Q: The target is a Trm112 family protein with this sequence: MDKRLLDILCCPVSKTPIRPATRSELDSINRTVAAGQLVTVAGTPVTAKVAEALITVDRKVVYRVEDGIPVMLPEEGIGTLQIADFPHE

The starting minibinder is: SRKERKEEIKEEIKEIVREAIKEQEKVDIDEFEEKFDLLIEWFLKNNDVEAFVSSIERYLDKYGIELDEEEKKKLYELLRELEEV

Backbone model:
């Protein structure tokens, strides 16, 4: 995805800047997905493996990227407090 | 036609933001126009109205610019109309 777009996109709730999730972060997210323990803000189970995601720079909220297009709806956000082994850095 | 209306709406959206930055010498207009075009193309593919508005507000906030309530309301109306076209 175009990194210049990332310069202007922000979290629709907090207006916090976003960045691509790292491999370590994605691995952690996907372990929780596989365990069936991850839900969106709306409470919808996240059941599909997440191949690409954006994350707020404070590491609190994740937004999935589907087919190269960020899904930035507030209700589709994924809180990282649900993820016990989520990387600190 | 739908294509003509879509282009009209895109220009109206750009004009709202362009007017907000017009008197601010500290805003790089070429940089803004490039980023704005990318944001519009992103919006056309996924219709994330809140993310669009929040991104514009954060960008303008860097320069101390705030859209007033009327401008913000019109922006929302235009974005919802653009979704429908």
């Amino acid at each position: 995805m175009d990194k210049r777009l990332l310069d202007i996109l922000c979290c629709p709730v907090s207006k916090t800047p976003i960045r691509p999730a790292t491999r370590s972060e994605l691995d952690s997210i996907n372990r929780t997905v596989a365990a069936g323990q991850l839900v969106t803000v709306a409470g919808t189970p996240v059941t599909a493996k997440v191949a690409e995601a954006l994350i707020t720079v404070d590491r609190k909220v994740v937004y999935r990227v589907e087919d190269g297009i960020p899904v930035m709806l507030p209700e589709e956000g994924i809180g990282t407090l649900q993820i016990a082994d989520f990387p600190h850095e | 036609s739908r294509k003509e209306r879509k282009e009209e709406i895109k220009e109206e959206i750009k004009e709202i933001v362009r007017e907000a930055i017009k008197e601010q010498e500290k805003v790089d207009i070429d940089e803004f126009e490039e980023k704005f075009d990318l944001l519009i193309e992103w919006f056309l593919k996924n219709n994330d109205v809140e993310a669009f508005v929040s991104s514009i507000e954060r960008y303008l906030d860097k320069y101390g610019i705030e859209l007033d309530e009327e401008e913000k309301k019109k922006l929302y109306e235009l974005l919802r109309e653009l979704e429908e076209v």

Which part of the target is in play?

A: A largely hydrophobic patch: helical Leu5 and Ile8, with Leu9 to Pro12 and Ile69 to Pro74 mostly in loops. Charged Arg4, Asp7 and Lys15 also belong to the site. Every structure and outcome here is a computed prediction, with no binding measured. The starting binder has no reliable pose on the target.

Q: If the binder's Asp48 changes to Ala, what would you anticipate?

A: A predicted improvement, making this mutant the baseline. The binder settles into a pose, with Ala48, in a loop, against the target's Met72. Removing a charge beside that greasy side chain probably helps.

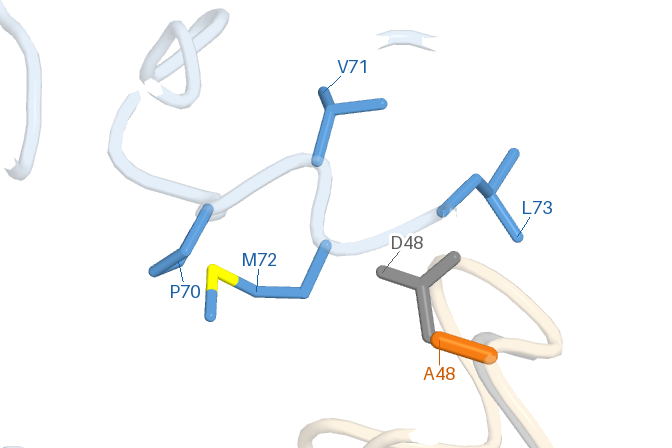
Asp48 to Ala near target Pro70 to Leu73, with the old side chain gray, the new one orange and the target's residues blue. These views use one predicted model apiece and draw its polar contacts as dashes; the text follows the consensus of the predictions, so the two can differ.

Q: Do Glu34 to Asp, Lys35 to Asp and Ala48 to Trp together raise, lower or preserve binding?

A: They lower predicted binding, so the baseline stays. No clear pose remains. On the binder's second helix, Glu34 had a salt bridge to target Arg4, and Lys35 grazed Arg4, Asp7 and Ile8. Shorter acids may suit that edge poorly, or Trp may crowd Met72.

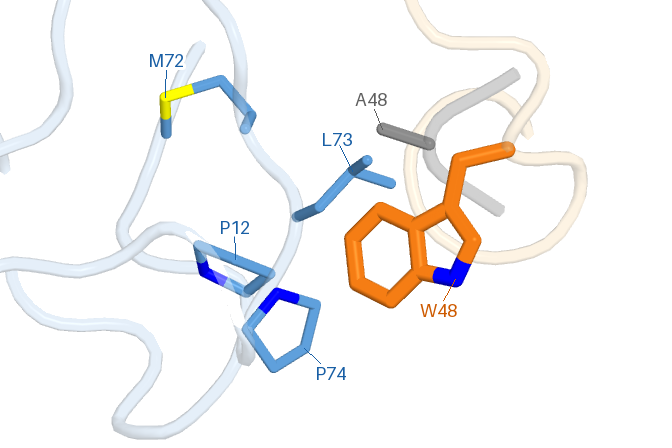
Ala48 to Trp, with target Pro12, Met72, Leu73 and Pro74.

Q: What is the net effect of Ser54 to Ala with Arg58 to His?

A: Essentially none is predicted, and neither is kept. On the third helix, position 54 trades target Lys15 for Pro12. His58 retains Arg's contact with Cys10 but loses Pro17 and a hydrogen bond to the Lys15 backbone. Gain and loss may cancel.

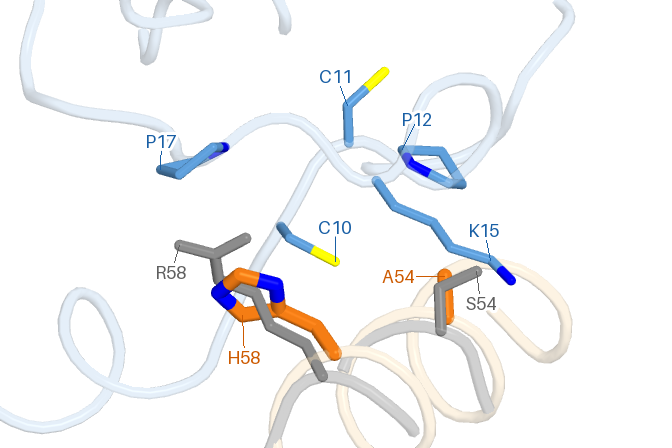
Arg58 to His and Ser54 to Ala, with target Cys10, Pro12, Lys15 and Pro17.

Q: Trp42 to Phe with Glu50 to Phe: good idea or bad?

A: Bad; modelled binding drops, the pose becomes uncertain, and the baseline stands. Glu50 only brushed target Pro12 and Pro74, whereas Trp42, on the second helix, nestled against Leu5, Leu9, Pro70 and Met72 and hydrogen-bonded to the Pro70 backbone. Phe is smaller and lacks the ring NH, making that change the likelier cause.

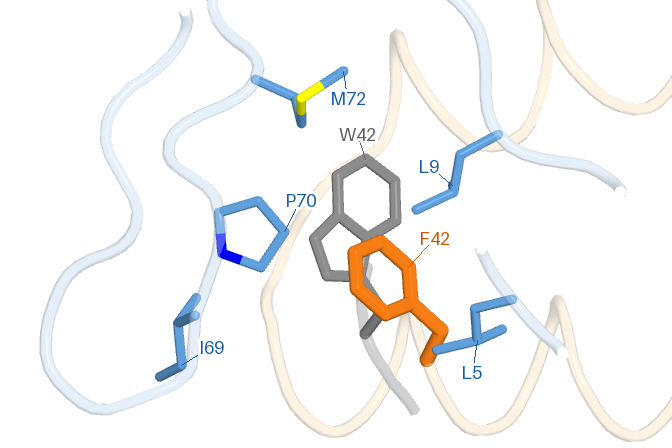
Trp42 to Phe, with target Leu5, Leu9, Pro70 and Met72.

Q: Is the binder worse than the baseline after Ser55 to Asn and Arg58 to Asn?

A: Yes, it is predicted to bind worse, without a settled pose, and is discarded. Ser55 lay against target Ile8 and Leu9, hydrogen-bonding to the backbone of Ile8 and Cys10. Asn may be too large there, and too short to replace Arg58.

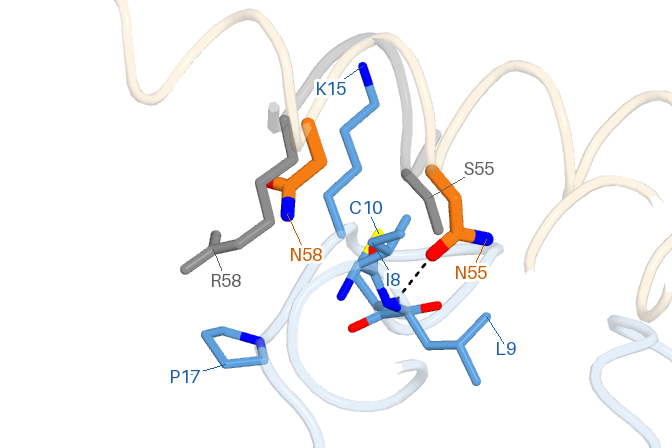
Ser55 to Asn and Arg58 to Asn, with target Ile8, Leu9, Cys10, Lys15 and Pro17.

Q: What would you expect from Leu38 to Ala with Ser54 to Ala?

A: A computed improvement, and both carry forward. Leu38, on the second helix, touched target Arg4; Ala38 touches Leu5 too. Ala54 again shifts from Lys15 to Pro12. The binder's Lys35 gains packing on Ile8, while Glu34 loses its salt bridge. Small side chains may let the helices sit closer.

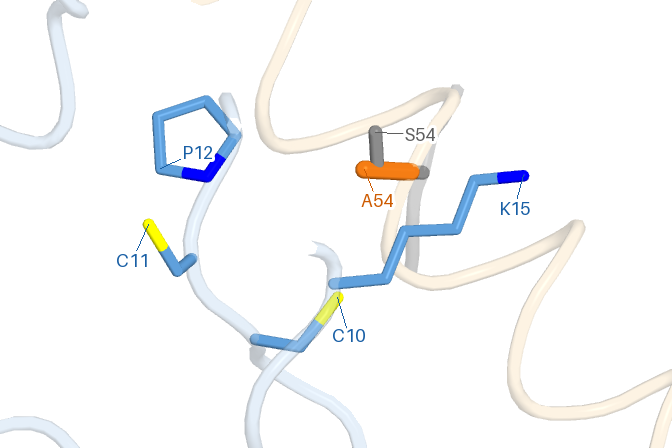
Ser54 to Ala, with target Cys10, Cys11, Pro12 and Lys15.

Q: Do Asp61 to Glu and Lys62 to Asn raise, lower or preserve binding?

A: They raise it in the prediction, giving a new baseline. Neither third-helix position had a lasting contact, and Asn62 still has none, but the longer Glu61 reaches target Lys15 for a salt bridge, a plausible source of the gain. The binder's Arg58 also packs against Lys15, while Leu39 loses target Leu9.

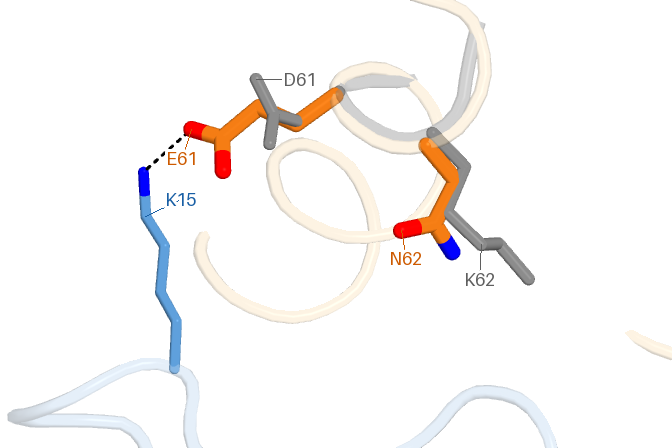
Asp61 to Glu and Lys62 to Asn, with target Lys15.

Q: What is the net effect of Asn46 to Ala with Arg80 to Glu?

A: A predicted gain, so both stay. Position 46 skims target Ile69 and Pro70 before and after, and position 80, on the fourth helix, makes no stable contact. The contacts don't explain this result.

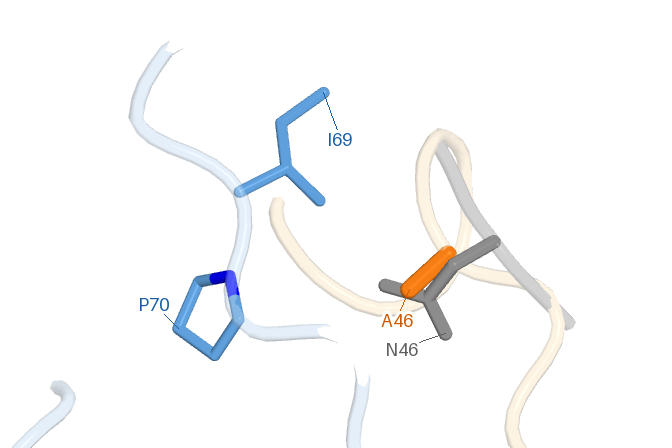
Asn46 to Ala, with target Ile69 and Pro70.

Q: Leu39 to Thr with Ile56 to Met: good idea or bad?

A: Bad; expected affinity falls, and neither is adopted. Thr39 adds target Leu5 to its Ile8 contact, Met56 presses on Ile8 where Ile56 only grazed it, and Ala48 gains packing on Met72. But the binder's Lys35 loses Ile8 and Ala38 loses Leu5, so the new contacts may come at the cost of the second helix's fit.

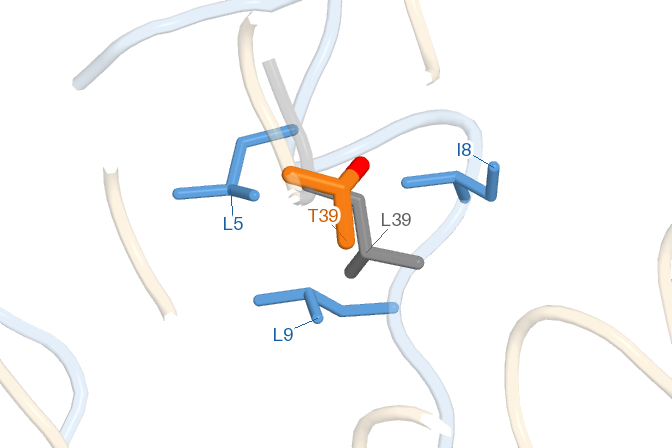
Leu39 to Thr, with target Leu5, Ile8 and Leu9.

Q: Is the binder worse after Ile29 to Leu and Glu69 to Ala?

A: No, predicted binding is about the same, and the baseline is unchanged. These positions, on the second and fourth helices, have no persistent target contact in either form.

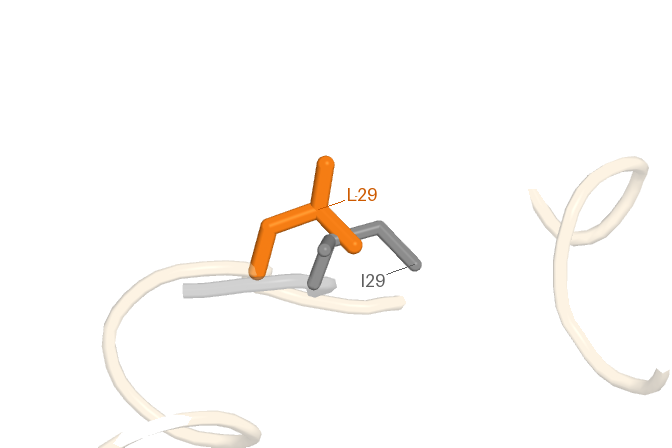
Ile29 to Leu, with no target residue near enough to draw.

Q: What would you anticipate from Glu34 to Asn, Lys35 to Tyr and Ser55 to Gly?

A: A steep predicted decline, with no reliable pose, so the baseline holds. Glu34 scarcely met target Arg4, but Lys35 lay along Arg4, Asp7 and Ile8, where rigid Tyr may fit poorly. Gly removes Ser55's hydrogen-bonding hydroxyl and may loosen the helix. The blame can't be apportioned.

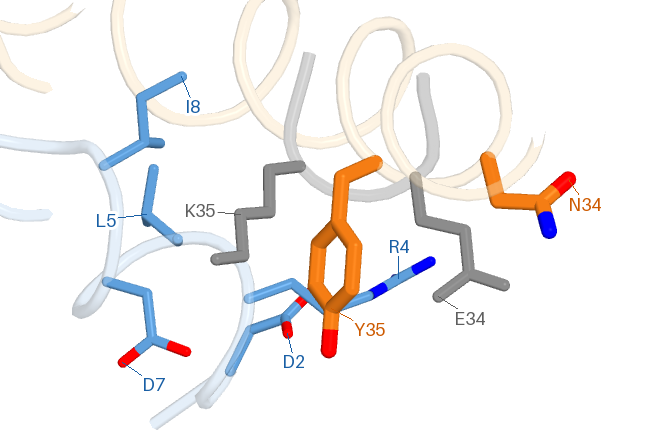
Lys35 to Tyr and Glu34 to Asn, overlaid on the earlier pose, with target Arg4, Asp7 and Ile8.

Q: Do Ala46 to Asn and Ala48 to Pro raise, lower or preserve binding?

A: They lower modelled binding sharply and are dropped. Position 46's light touch moves from target Ile69 and Pro70 to Leu73, and Pro48 rests on Met72 and Leu73, which Ala only brushed. The binder's Asn47 gains a hydrogen bond to the Met72 backbone, and Leu39 regains Leu9. However, Glu50 loses Pro74, and Ala51 loses Pro12 and Met72. Proline may reshape the loop and displace the start of the third helix.

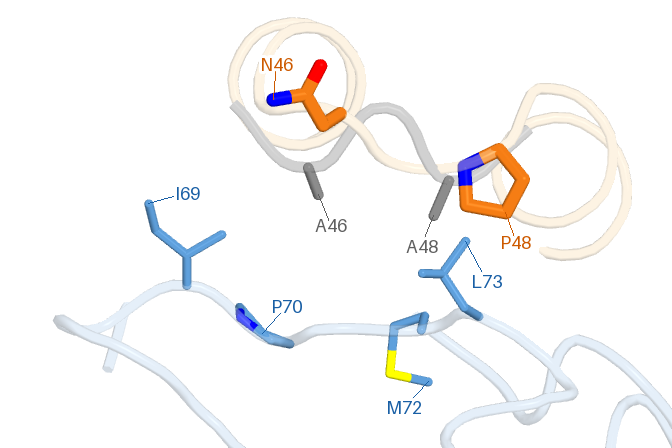
Ala48 to Pro and Ala46 to Asn, with target Ile69, Pro70, Met72 and Leu73.

Q: What is the net effect of Lys35 to Asp, Leu39 to Glu and Ala48 to Ile?

A: A large predicted loss, leaving no clear pose; the baseline stays. Lys35 and Leu39 both covered target Ile8, so the mutant puts acids beside a hydrophobic residue and near Asp7. Branched Ile48 might also fit poorly by Met72 and Leu73.

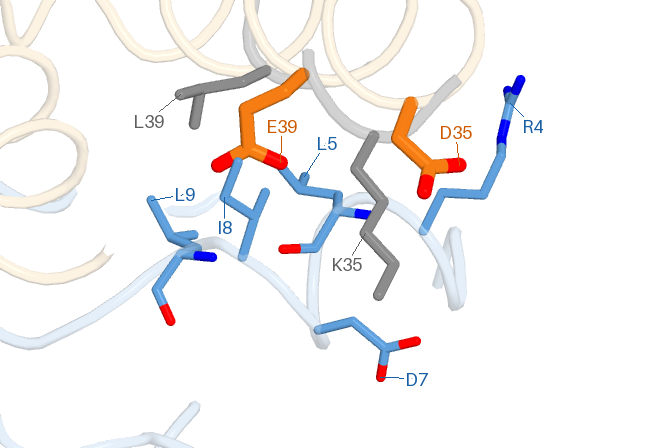
Lys35 to Asp and Leu39 to Glu, overlaid on the earlier pose, with target Arg4, Asp7, Ile8 and Leu9.

Q: Ile40 to Ala, Ala48 to Gln and Glu83 to Ala: good idea or bad?

A: Good; predicted affinity rises, and all three join the baseline. Positions 40 and 83 have no lasting target contact either way. Where Ala48 skimmed Met72 and Leu73, Gln lies along Val71, Met72 and Leu73 and hydrogen-bonds to the Met72 backbone. A flexible chain with a polar tip seems suited to this loop, though the change isn't tested alone.

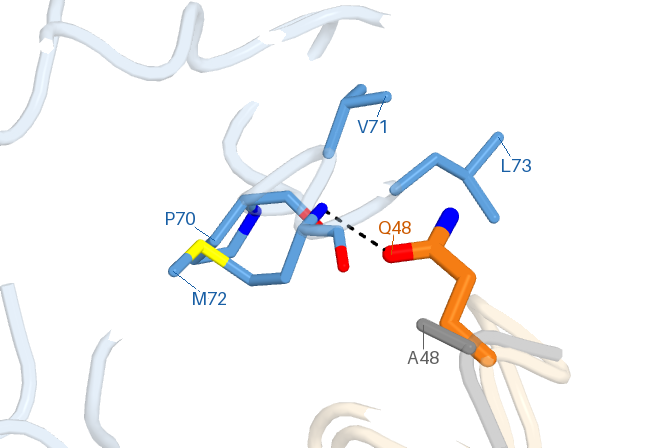
Ala48 to Gln, with target Pro70 to Leu73.

Q: Is the binder worse after Gln48 to Phe and Arg58 to Leu?

A: Yes, much worse in the prediction, with no settled pose, so both are rejected. Gln48 bonded to the target backbone at Met72, and Arg58 did so at Asp7 and Ile8 while touching Cys10, Lys15 and Pro17. Neither replacement side chain can form hydrogen bonds, which may explain it.

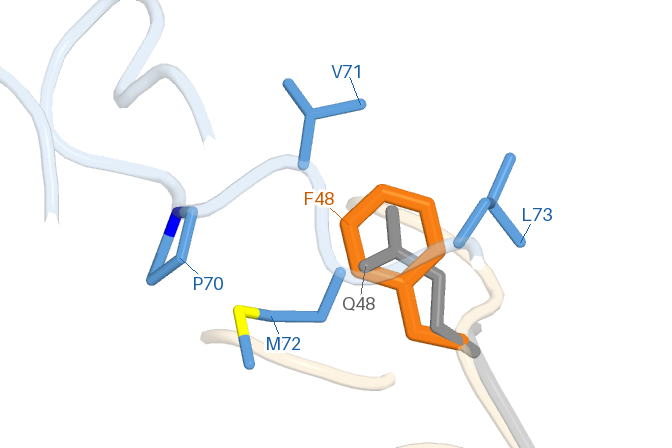
Gln48 to Phe, with target Pro70 to Leu73.

Q: What would you expect from Trp42 to Phe with Glu57 to Arg?

A: A large computed decline and an uncertain pose, so the baseline remains. Phe again gives up Trp's bond to target Pro70 and some of its bulk. Glu57, on the third helix, formed a salt bridge with Lys15, which Arg would probably repel.

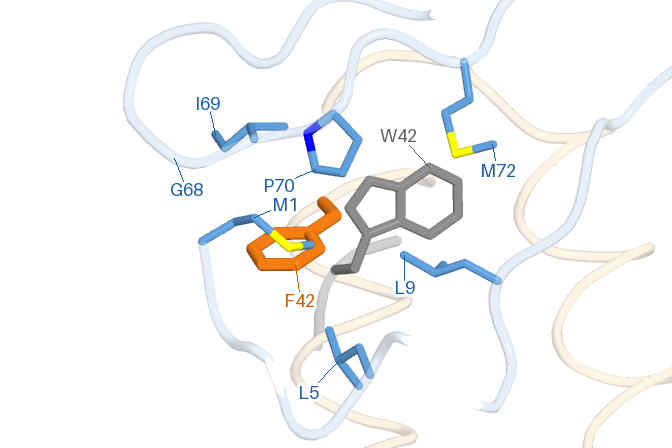
Trp42 to Phe, with target Leu5, Leu9, Pro70 and Met72.

Q: Do Ile56 to Asn and Glu57 to Ser raise, lower or preserve binding?

A: They greatly lower predicted binding, with no dependable pose, and are not kept. Ser cannot replace Glu57's salt bridge to target Lys15. Ile56 hardly touched Ile8, but polar Asn might weaken the binder's own packing.

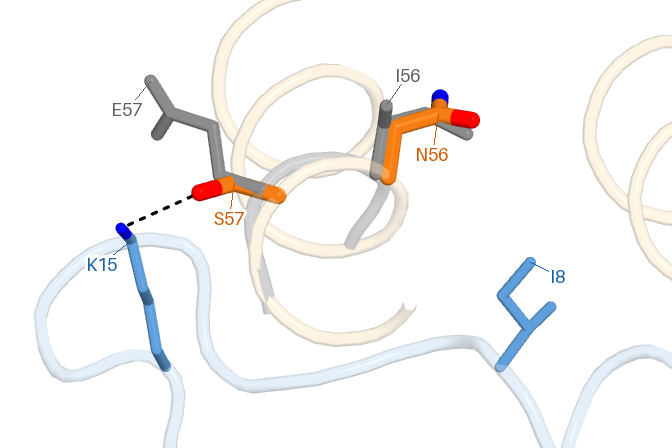
Glu57 to Ser and Ile56 to Asn, with target Ile8 and Lys15.

Q: Which design comes out best?

A: The mutant that introduced Gln48, which has a confidently modelled interface and is predicted to bind far better than the start: SRKERKEEIKEEIKEIVREAIKEQEKVDIDEFEEKFDALAEWFLKANQVEAFVASIERYLENYGIELDEEEKKKLYELLEELAEV

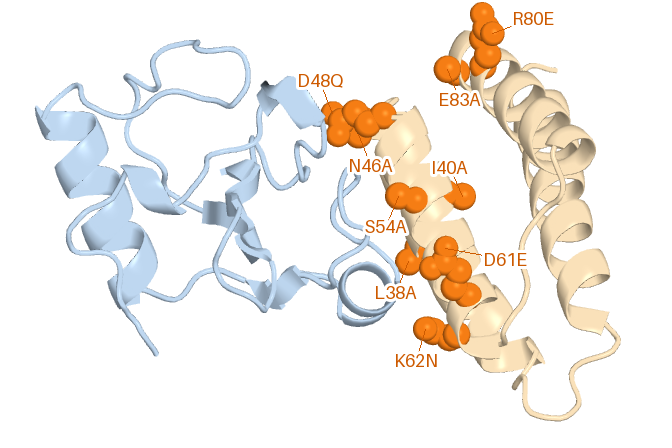
The final complex, with the target pale blue, the binder pale orange and side chains that differ from the start as orange spheres.

Q: What does this target want from a binder?

A: The predictions favor hydrophobic packing combined with hydrogen bonds to the target's backbone. The binder's Trp42 supplies both around Leu5, Leu9, Pro70 and Met72, as do Gln48 at Met72, small Ser55 at Ile8 and Cys10, and long Arg58 from Asp7 to Pro17, although His58 is tolerated alongside Ala54. Alanines at 38, 51 and 54 fit close to target Leu5 and Pro12, Lys35 and Leu39 cover Ile8, and Glu57 and Glu61 pair with Lys15. At the margins, Lys45 meets target Ile69 and Glu50 meets Pro74.

The predictions disfavor Asp at binder position 48. Less certainly, since these changes come in groups, they argue against aromatics, Ile or Pro there, acids at 35 and 39, Phe at 42, Asn or Gly at 55, Asn or Leu at 58, and losing the negative charge at 57.